# Exploring a nanobody interface with acyl carrier protein

The target is acyl carrier protein from Actinomycetes: MTTQPTDLDTLEKLVIQQIEEETGHQNVTLAGKLNELDMDSLTFSEVLMNLERQLGVGLDLVETFEINRDTSVADLLRAISAEL

The starting nanobody, numbered sequentially along its chain, is: QVQLQESGGGLVQPGGSLRLSCAASGDTSGILTMGWYRQAPGHQRELVAVKSIASPPLYTESVKGRFTISRDNARKMVYLQMNSLKPEDTAVYYCNAFTGNYYGDSIIFRKYWGQGTQVTVSS

Predicted complex (target, then binder):
């Protein structure tokens, strides 16, 4: 896997796939709220670790990333996209 | 704030072994994963091995079977046993910690890095 930019559609599919695999939820959408998808701190760390492996790069998440009641899959996608 | 201190780097012949250690100190209660990344001159920093609390470790393909990560959660330590070293393993190796801390109803995630330790594999 290279460090070249991944198009947004491909990245979206990867993020959703990892969320579904780690949480067991199906049909996850960009509007989905992370806290309603059983995304606690440990589960989130596993999602990121697997994404880093698949993308071949370390994801620094630019300083911080916050999950609150309103944080969506789309918010996560945007944060990851900014890293790439 | 988390501080990370690596040790164990050095010069070794091809085929040799080294063991890297990293100690985390400071506000370590939120540490979720610890791991090792490396950076060779002219390359981006790449994942070598990472270990969460619960899951099996993840390795980059080029080190599988040669490197072993282990973690002492109680002491906030992570180790990298590096066997069968090759010249292409030459790099600065960085310890990493990924934290998640609760603040009210929110979880805030951060990554922390050590200063790095040089590993040189050369005849």
């Amino acid at each position: 896997m290279t460090t070249q930019p991944t198009d947004l559609d491909t990245l979206e599919k990867l993020v959703i796939q990892q969320i579904e695999e780690e949480t067991g939820h199906q049909n996850v959408t960009l509007a989905g709220k992370l806290n309603e998808l059983d995304m606690d701190s440990l589960t989130f760390s596993e999602v990121l670790m697997n994404l880093e492996r698949q993308l071949g790069v370390g994801l620094d998440l630019v300083e911080t990333f916050e999950i609150n009641r309103d944080t969506s899959v789309a918010d996560l996608l945007r944060a990851i996209s900014a890293e790439l | 704030q988390v501080q990370l201190q690596e040790s164990g780097g050095g010069l070794v012949q091809p085929g040799g072994s080294l063991r890297l250690s990293c100690a985390a100190s400071g506000d370590t209660s939120g540490i979720l994963t610890m791991g090792w990344y490396r950076q060779a001159p002219g390359h981006q920093r790449e994942l070598v091995a990472v270990k969460s609390i619960a899951s099996p470790p993840l390795y980059t393909e080029s080190v599988k079977g040669r490197f072993t990560i282990s973690r002492d959660n109680a002491r906030k330590m992570v180790y990298l046993q590096m066997n069968s070293l090759k010249p292409e393993d030459t790099a600065v190796y960085y310890c990493n910690a990924f934290t998640g801390n609760y603040y009210g109803d929110s979880i805030i995630f951060r990554k922390y890095w050590g200063q790095g330790t040089q590993v040189t594999v050369s005849s």

Every structure and outcome here is computed, and none is measured.

## 1. Positions 32 and 58

Does changing the binder's Leu32 to Tyr and Leu58 to Phe enhance binding? No, predicted binding falls sharply. In CDR1, Tyr32 keeps leucine's contacts with target Ser41 and Ser45 and adds Leu42. In CDR2, Phe58 retains target Arg53 but loses Met49. Rigid rings may fit this helix poorly, though either replacement could be responsible.

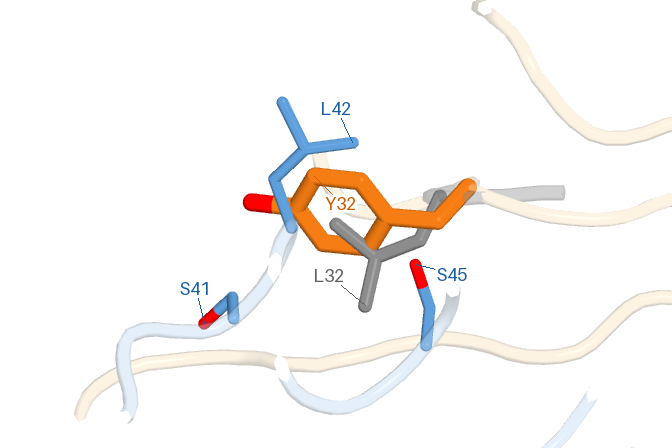
Leu32 to Tyr, with the old side chain gray, the new one orange, and target Ser41, Leu42 and Ser45 blue. The close-ups each come from a single predicted structure, whose polar contacts are dashed; the discussion ignores those that don't recur across predictions.

## 2. Positions 108 to 111

Do Ile108 to Thr, Phe109 to Tyr, Arg110 to Lys and Lys111 to His together favour or disfavour binding? They are predicted to disfavour it. Within CDR3, position 108 stays peripheral, Tyr109 stops packing against target Phe65, and Lys110 loosens contact with target Thr64. His111 trades a hydrogen bond to the target's Leu59 backbone for one to Glu63. The losses may outweigh new contacts made by the binder's framework.

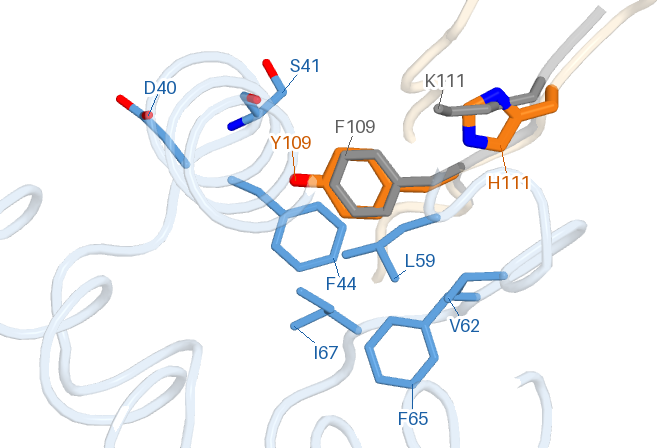
Phe109 to Tyr and Lys111 to His, with target Phe44, Leu59, Phe65 and Ile67.

## 3. Positions 29 and 111

True or false: Ser29 to Phe with Lys111 to Asp strengthens binding? False; predicted binding is much weaker, and the mutant cannot be placed reliably. Ser29 has no stable contact to lose, whereas Lys111 bonds to the target's Leu59 backbone and lies against Asp60. An aspartate there might repel that acidic neighbour.

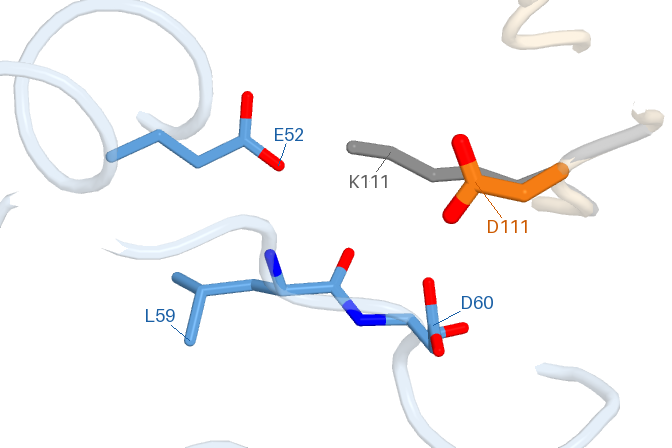
Lys111 to Asp, overlaid on the earlier pose beside target Glu52, Leu59 and Asp60.

## 4. Positions 98 and 109

With Phe98 to Asp and Phe109 to Arg, would the binder hold on more firmly? No, less firmly, the prediction says. Phe98 rests against target Phe44, Leu48 and Leu61; Asp98 instead hydrogen-bonds to target Ser45. Arg109 gains target Leu48 but leaves Ser41 and Ile67. Charged groups are probably costly against this oily patch because they must shed water.

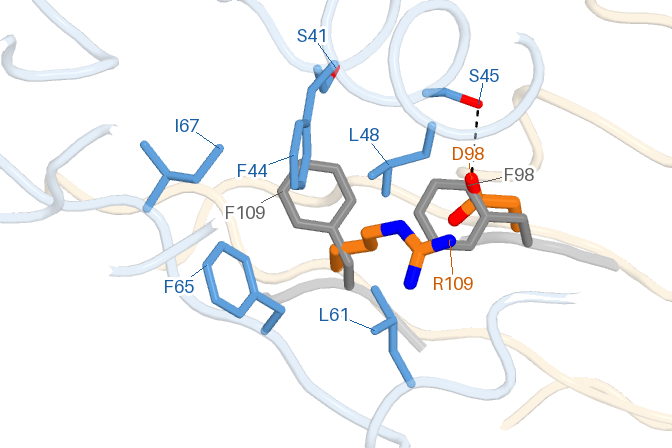
Phe98 to Asp and Phe109 to Arg, with target Phe44, Ser45, Leu48 and Phe65.

## 5. Position 109

Does Phe109 to Ile alone enhance binding? No, it reduces predicted binding. Isoleucine keeps target Phe44 and Phe65, including the backbone bond to the latter, but misses Ser41 and Ile67. Being hydrophobic seems insufficient without the ring's reach.

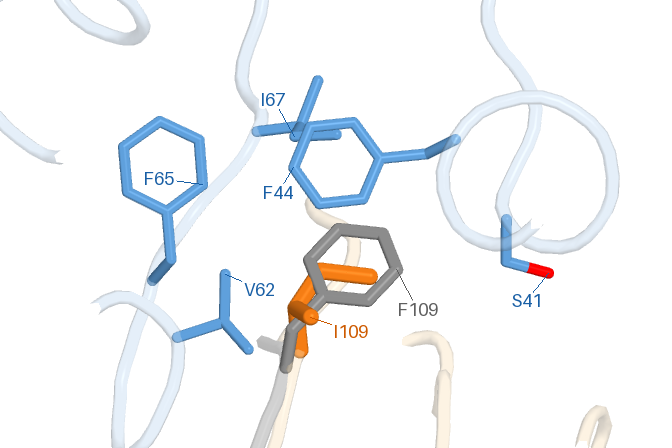
Phe109 to Ile, with target Ser41, Phe44, Phe65 and Ile67.

## 6. Positions 52 and 98

Is binding favoured or disfavoured by Ser52 to Gly with Phe98 to Glu? It is disfavoured in the model. Glycine lacks the hydroxyl that bonds to target Glu46, and Glu98 only grazes target Ser45 and Leu48, giving up the ring's hydrophobic packing. Either loss could matter.

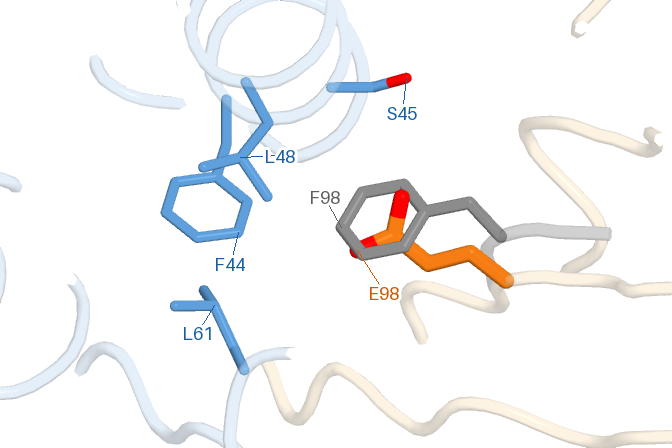
Phe98 to Glu, with target Phe44, Ser45, Leu48 and Leu61.

## 7. Positions 58 and 98

Is it true that Leu58 to Met with Phe98 to Ile strengthens binding? No; computed binding gets far weaker. Met58 keeps target Met49 and Arg53 and adds Asn50, but Ile98 merely brushes target Ser45. The missing ring is the likelier cause, though this pair cannot establish that.

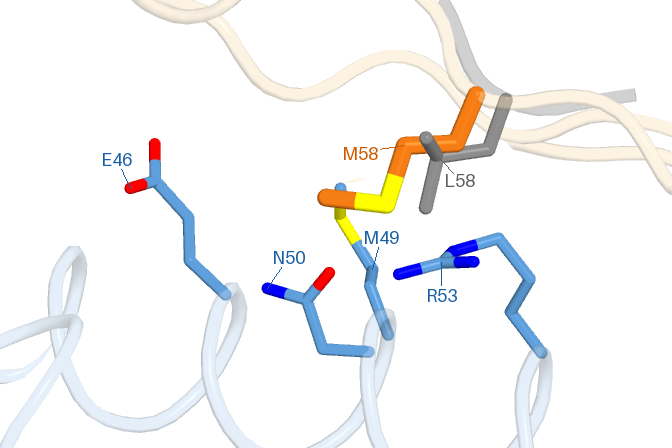
Leu58 to Met, with target Met49, Asn50 and Arg53.

## 8. Position 105

Would Asp105 to Lys give a firmer hold? No, the expected hold is about the same. Aspartate lightly touches target Ile67, Asn68 and Arg69, and lysine only Ile67, so this edge position seems to tolerate charge reversal. The starting design remains the current lead.

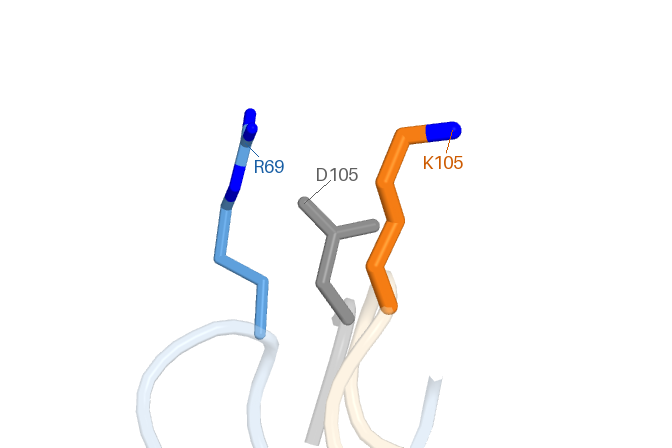
Asp105 to Lys, with target Arg69.

## 9. Position 108

Does Ile108 to Thr by itself enhance binding? Yes, predicted binding improves, and this mutant becomes the current lead. Both side chains skim target Phe65 and Glu66, with threonine also nearing Thr64. The binder's framework gains packing, Tyr37 with target Glu52 and Gly58, and Gln44 with target Val57. A small polar residue may suit this rim, and the second mutant's setback probably involves its other replacements.

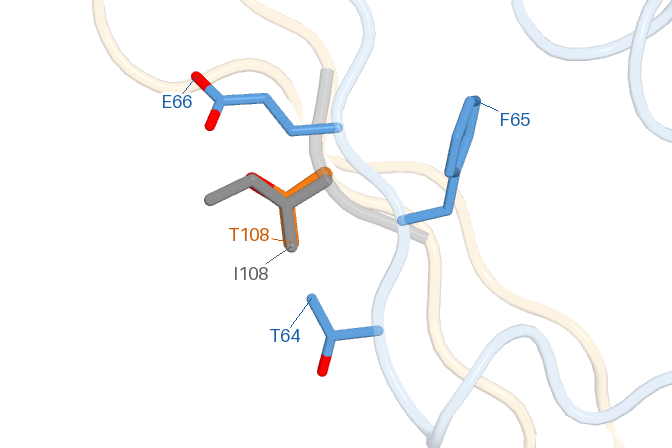
Ile108 to Thr, with target Thr64, Phe65 and Glu66.

## 10. Positions 98 and 108

Do Phe98 to Ile and Thr108 to Lys favour or disfavour binding? They strongly disfavour it in the model. Ile98 loses packing with target Phe44, Ser45 and Leu48, while Lys108 only grazes target Glu66. Binder Phe109 also loses its packing and backbone bond with target Phe65. Suspicion again falls on removing Phe98.

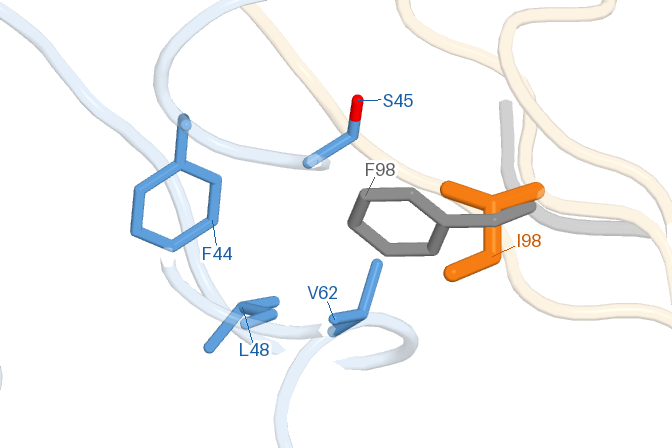
Phe98 to Ile, with target Phe44, Ser45, Leu48 and Val62.

## 11. Positions 53, 55, 99 and 107

True or false: combining Ile53 to Val, Ser55 to Tyr, Thr99 to Val and Ile107 to Lys strengthens binding? True, computed binding improves, and all four enter the current lead. Val53 still meets target Leu42, Tyr55 packs against target Glu46 instead of hydrogen-bonding to it, and position 99 still has no lasting contact.

Lys107 keeps the backbone bond to target Ile67, bonds to Asn35 and lies against Asp40, where positive charge plausibly helps. The gain comes despite binder Phe109 losing its contacts with target Phe65, and no single replacement can claim it.

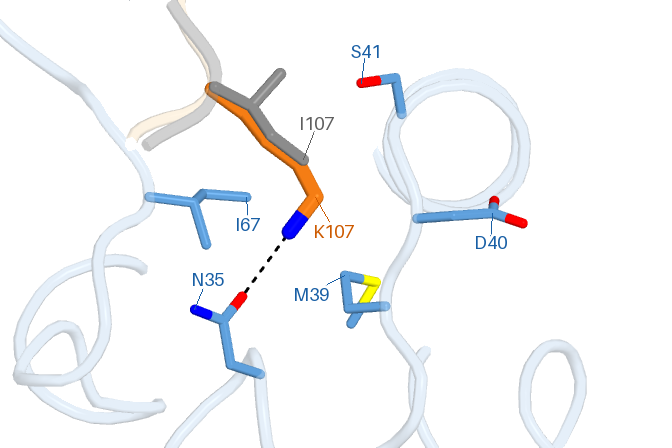
Ile107 to Lys, with target Asn35, Asp40 and Ile67.

## 12. Positions 59 and 102

Would the binder grip more firmly with Tyr59 to Phe and Tyr102 to Arg? Yes, it is predicted to, and both join the current lead. Position 59 still only brushes target Arg53, and position 102 loses a faint touch on target Ser41, so local contacts do not explain the gain. Elsewhere, binder Arg45 forms a salt bridge with target Asp60, and Lys107 shifts its hydrogen bond from target Asn35 to the Met39 backbone.

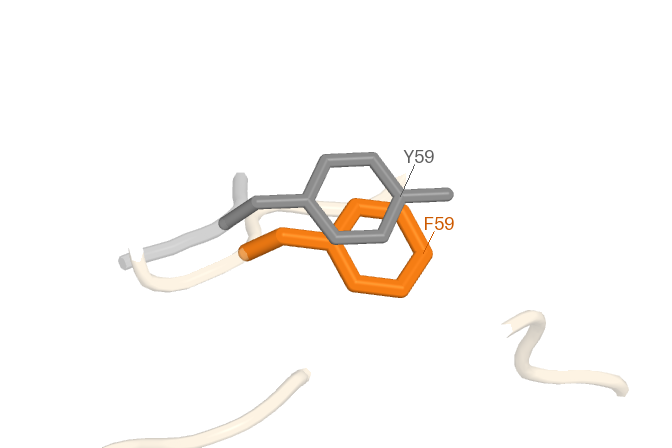
Tyr59 to Phe, with no target residue near enough to draw.

## 13. Positions 59 and 107

Does Phe59 to Glu with Lys107 to Val enhance binding? No, it greatly reduces modelled binding. Position 59 stays marginal. Val107 preserves the backbone bond to target Ile67 but loses lysine's bond to Met39. Both replacements also make the binder more negative, probably a drawback against an acidic target.

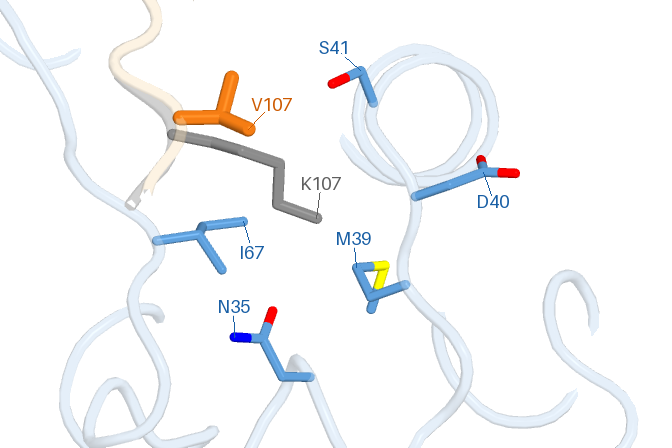
Lys107 to Val, with target Met39, Asp40 and Ile67.

## 14. Positions 55 and 109

Do Tyr55 to Phe and Phe109 to Leu help or hinder binding? They are predicted to hinder it severely, leaving no dependable bound structure. In the current lead, Tyr55 covers target Leu42 and Glu46, and Phe109 spans target Ser41, Phe44 and Ile67. Harm from losing the ring at 109 would echo the fifth mutant, though tyrosine's hydroxyl may also count.

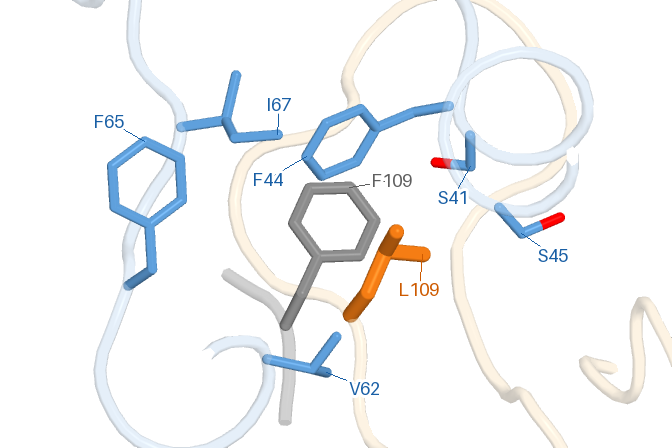
Phe109 to Leu, with target Ser41, Phe44, Phe65 and Ile67.

## 15. Positions 54, 55, 58 and 107

True or false: Ala54 to Gly, Tyr55 to Ser, Leu58 to Val and Lys107 to Leu together strengthen binding? False; predicted binding weakens. Gly54 remains peripheral, Ser55 bonds to target Glu46 but loses Leu42, and Val58 keeps target Met49 but loses Asn50. Leu107 packs against target Asp40 and Ile67 without bonding to Met39. Shorter reach and lost charge may both contribute.

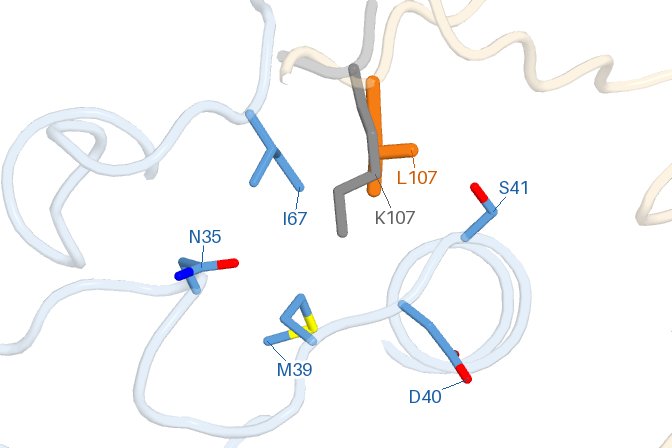
Lys107 to Leu, with target Met39, Asp40 and Ile67.

## 16. Positions 32, 33, 55 and 98

Would Leu32 to Gln, Thr33 to Ile, Tyr55 to Trp and Phe98 to Asn tighten the hold? No, the expected hold is far looser, and no trustworthy arrangement emerges. The four original residues line the target's helix from Ser41 to Met49. The mutant turns two hydrophobic side chains polar, enlarges a ring and removes the hydroxyl that can bond to target Ser45; any of these might hurt.

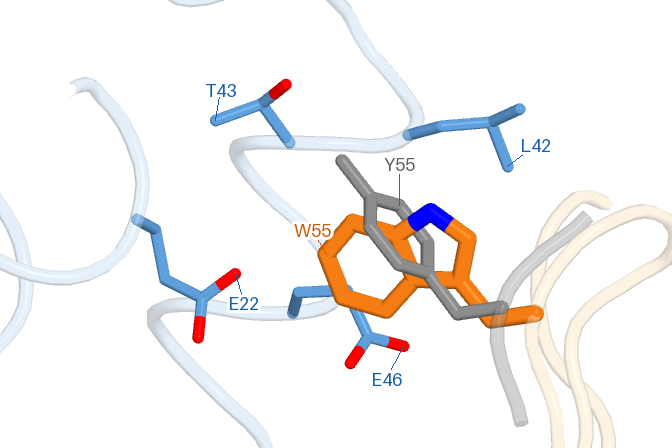
Tyr55 to Trp, overlaid on the earlier pose beside target Glu22, Leu42, Thr43 and Glu46.

## 17. Position 58

Does Leu58 to Ser enhance binding? No, predicted binding drops steeply. Serine hydrogen-bonds to target Arg53 but gives up leucine's packing against Met49 and Asn50, and binder Phe98 loses target Leu61. This lone replacement suggests that a new hydrogen bond cannot repay the lost packing here.

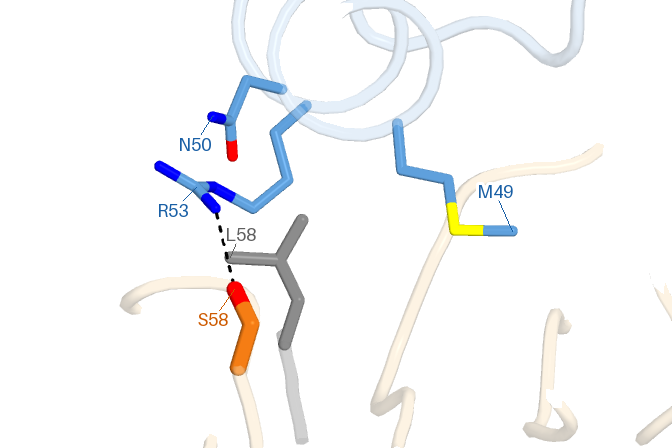
Leu58 to Ser, with target Met49, Asn50 and Arg53.

## What the predictions favour

The best design is the twelfth mutant, predicted to bind far better than the start. It carries Ile53 to Val, Ser55 to Tyr, Tyr59 to Phe, Thr99 to Val, Tyr102 to Arg, Ile107 to Lys and Ile108 to Thr.

Its sequence is: QVQLQESGGGLVQPGGSLRLSCAASGDTSGILTMGWYRQAPGHQRELVAVKSVAYPPLFTESVKGRFTISRDNARKMVYLQMNSLKPEDTAVYYCNAFVGNRYGDSKTFRKYWGQGTQVTVSS

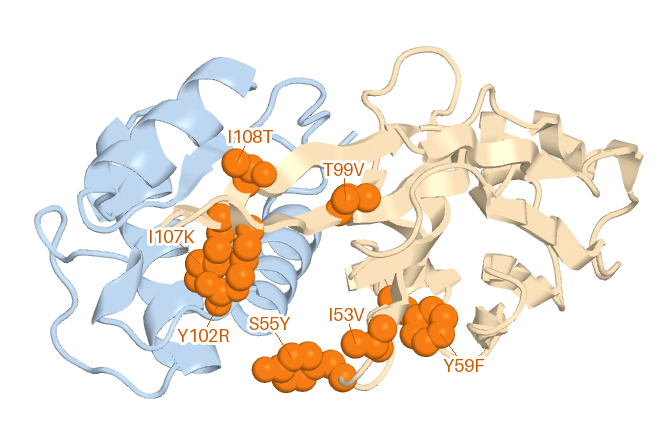
The final complex, with the target pale blue, the binder pale orange and side chains changed from the start as orange spheres.

The predictions favour a hydrophobic centre, with binder Phe98 and Phe109 on the patch around target Phe44, and binder Leu58 against target Met49. Single replacements support this at 58 and 109; the evidence at 98 is consistent but comes from combinations. Backbone bonds from binder positions 107 and 109 to target Ile67 and Phe65 appear to secure CDR3.

Around that centre, they favour small, polar Thr108 and, less certainly, Lys107 near target Asp40, Lys111 near target Asp60, and Tyr55 over target Leu42 and Glu46. They argue against shrinking the central rings, trading hydrophobic packing for polar groups, or adding negative charge beside the target's acidic loops.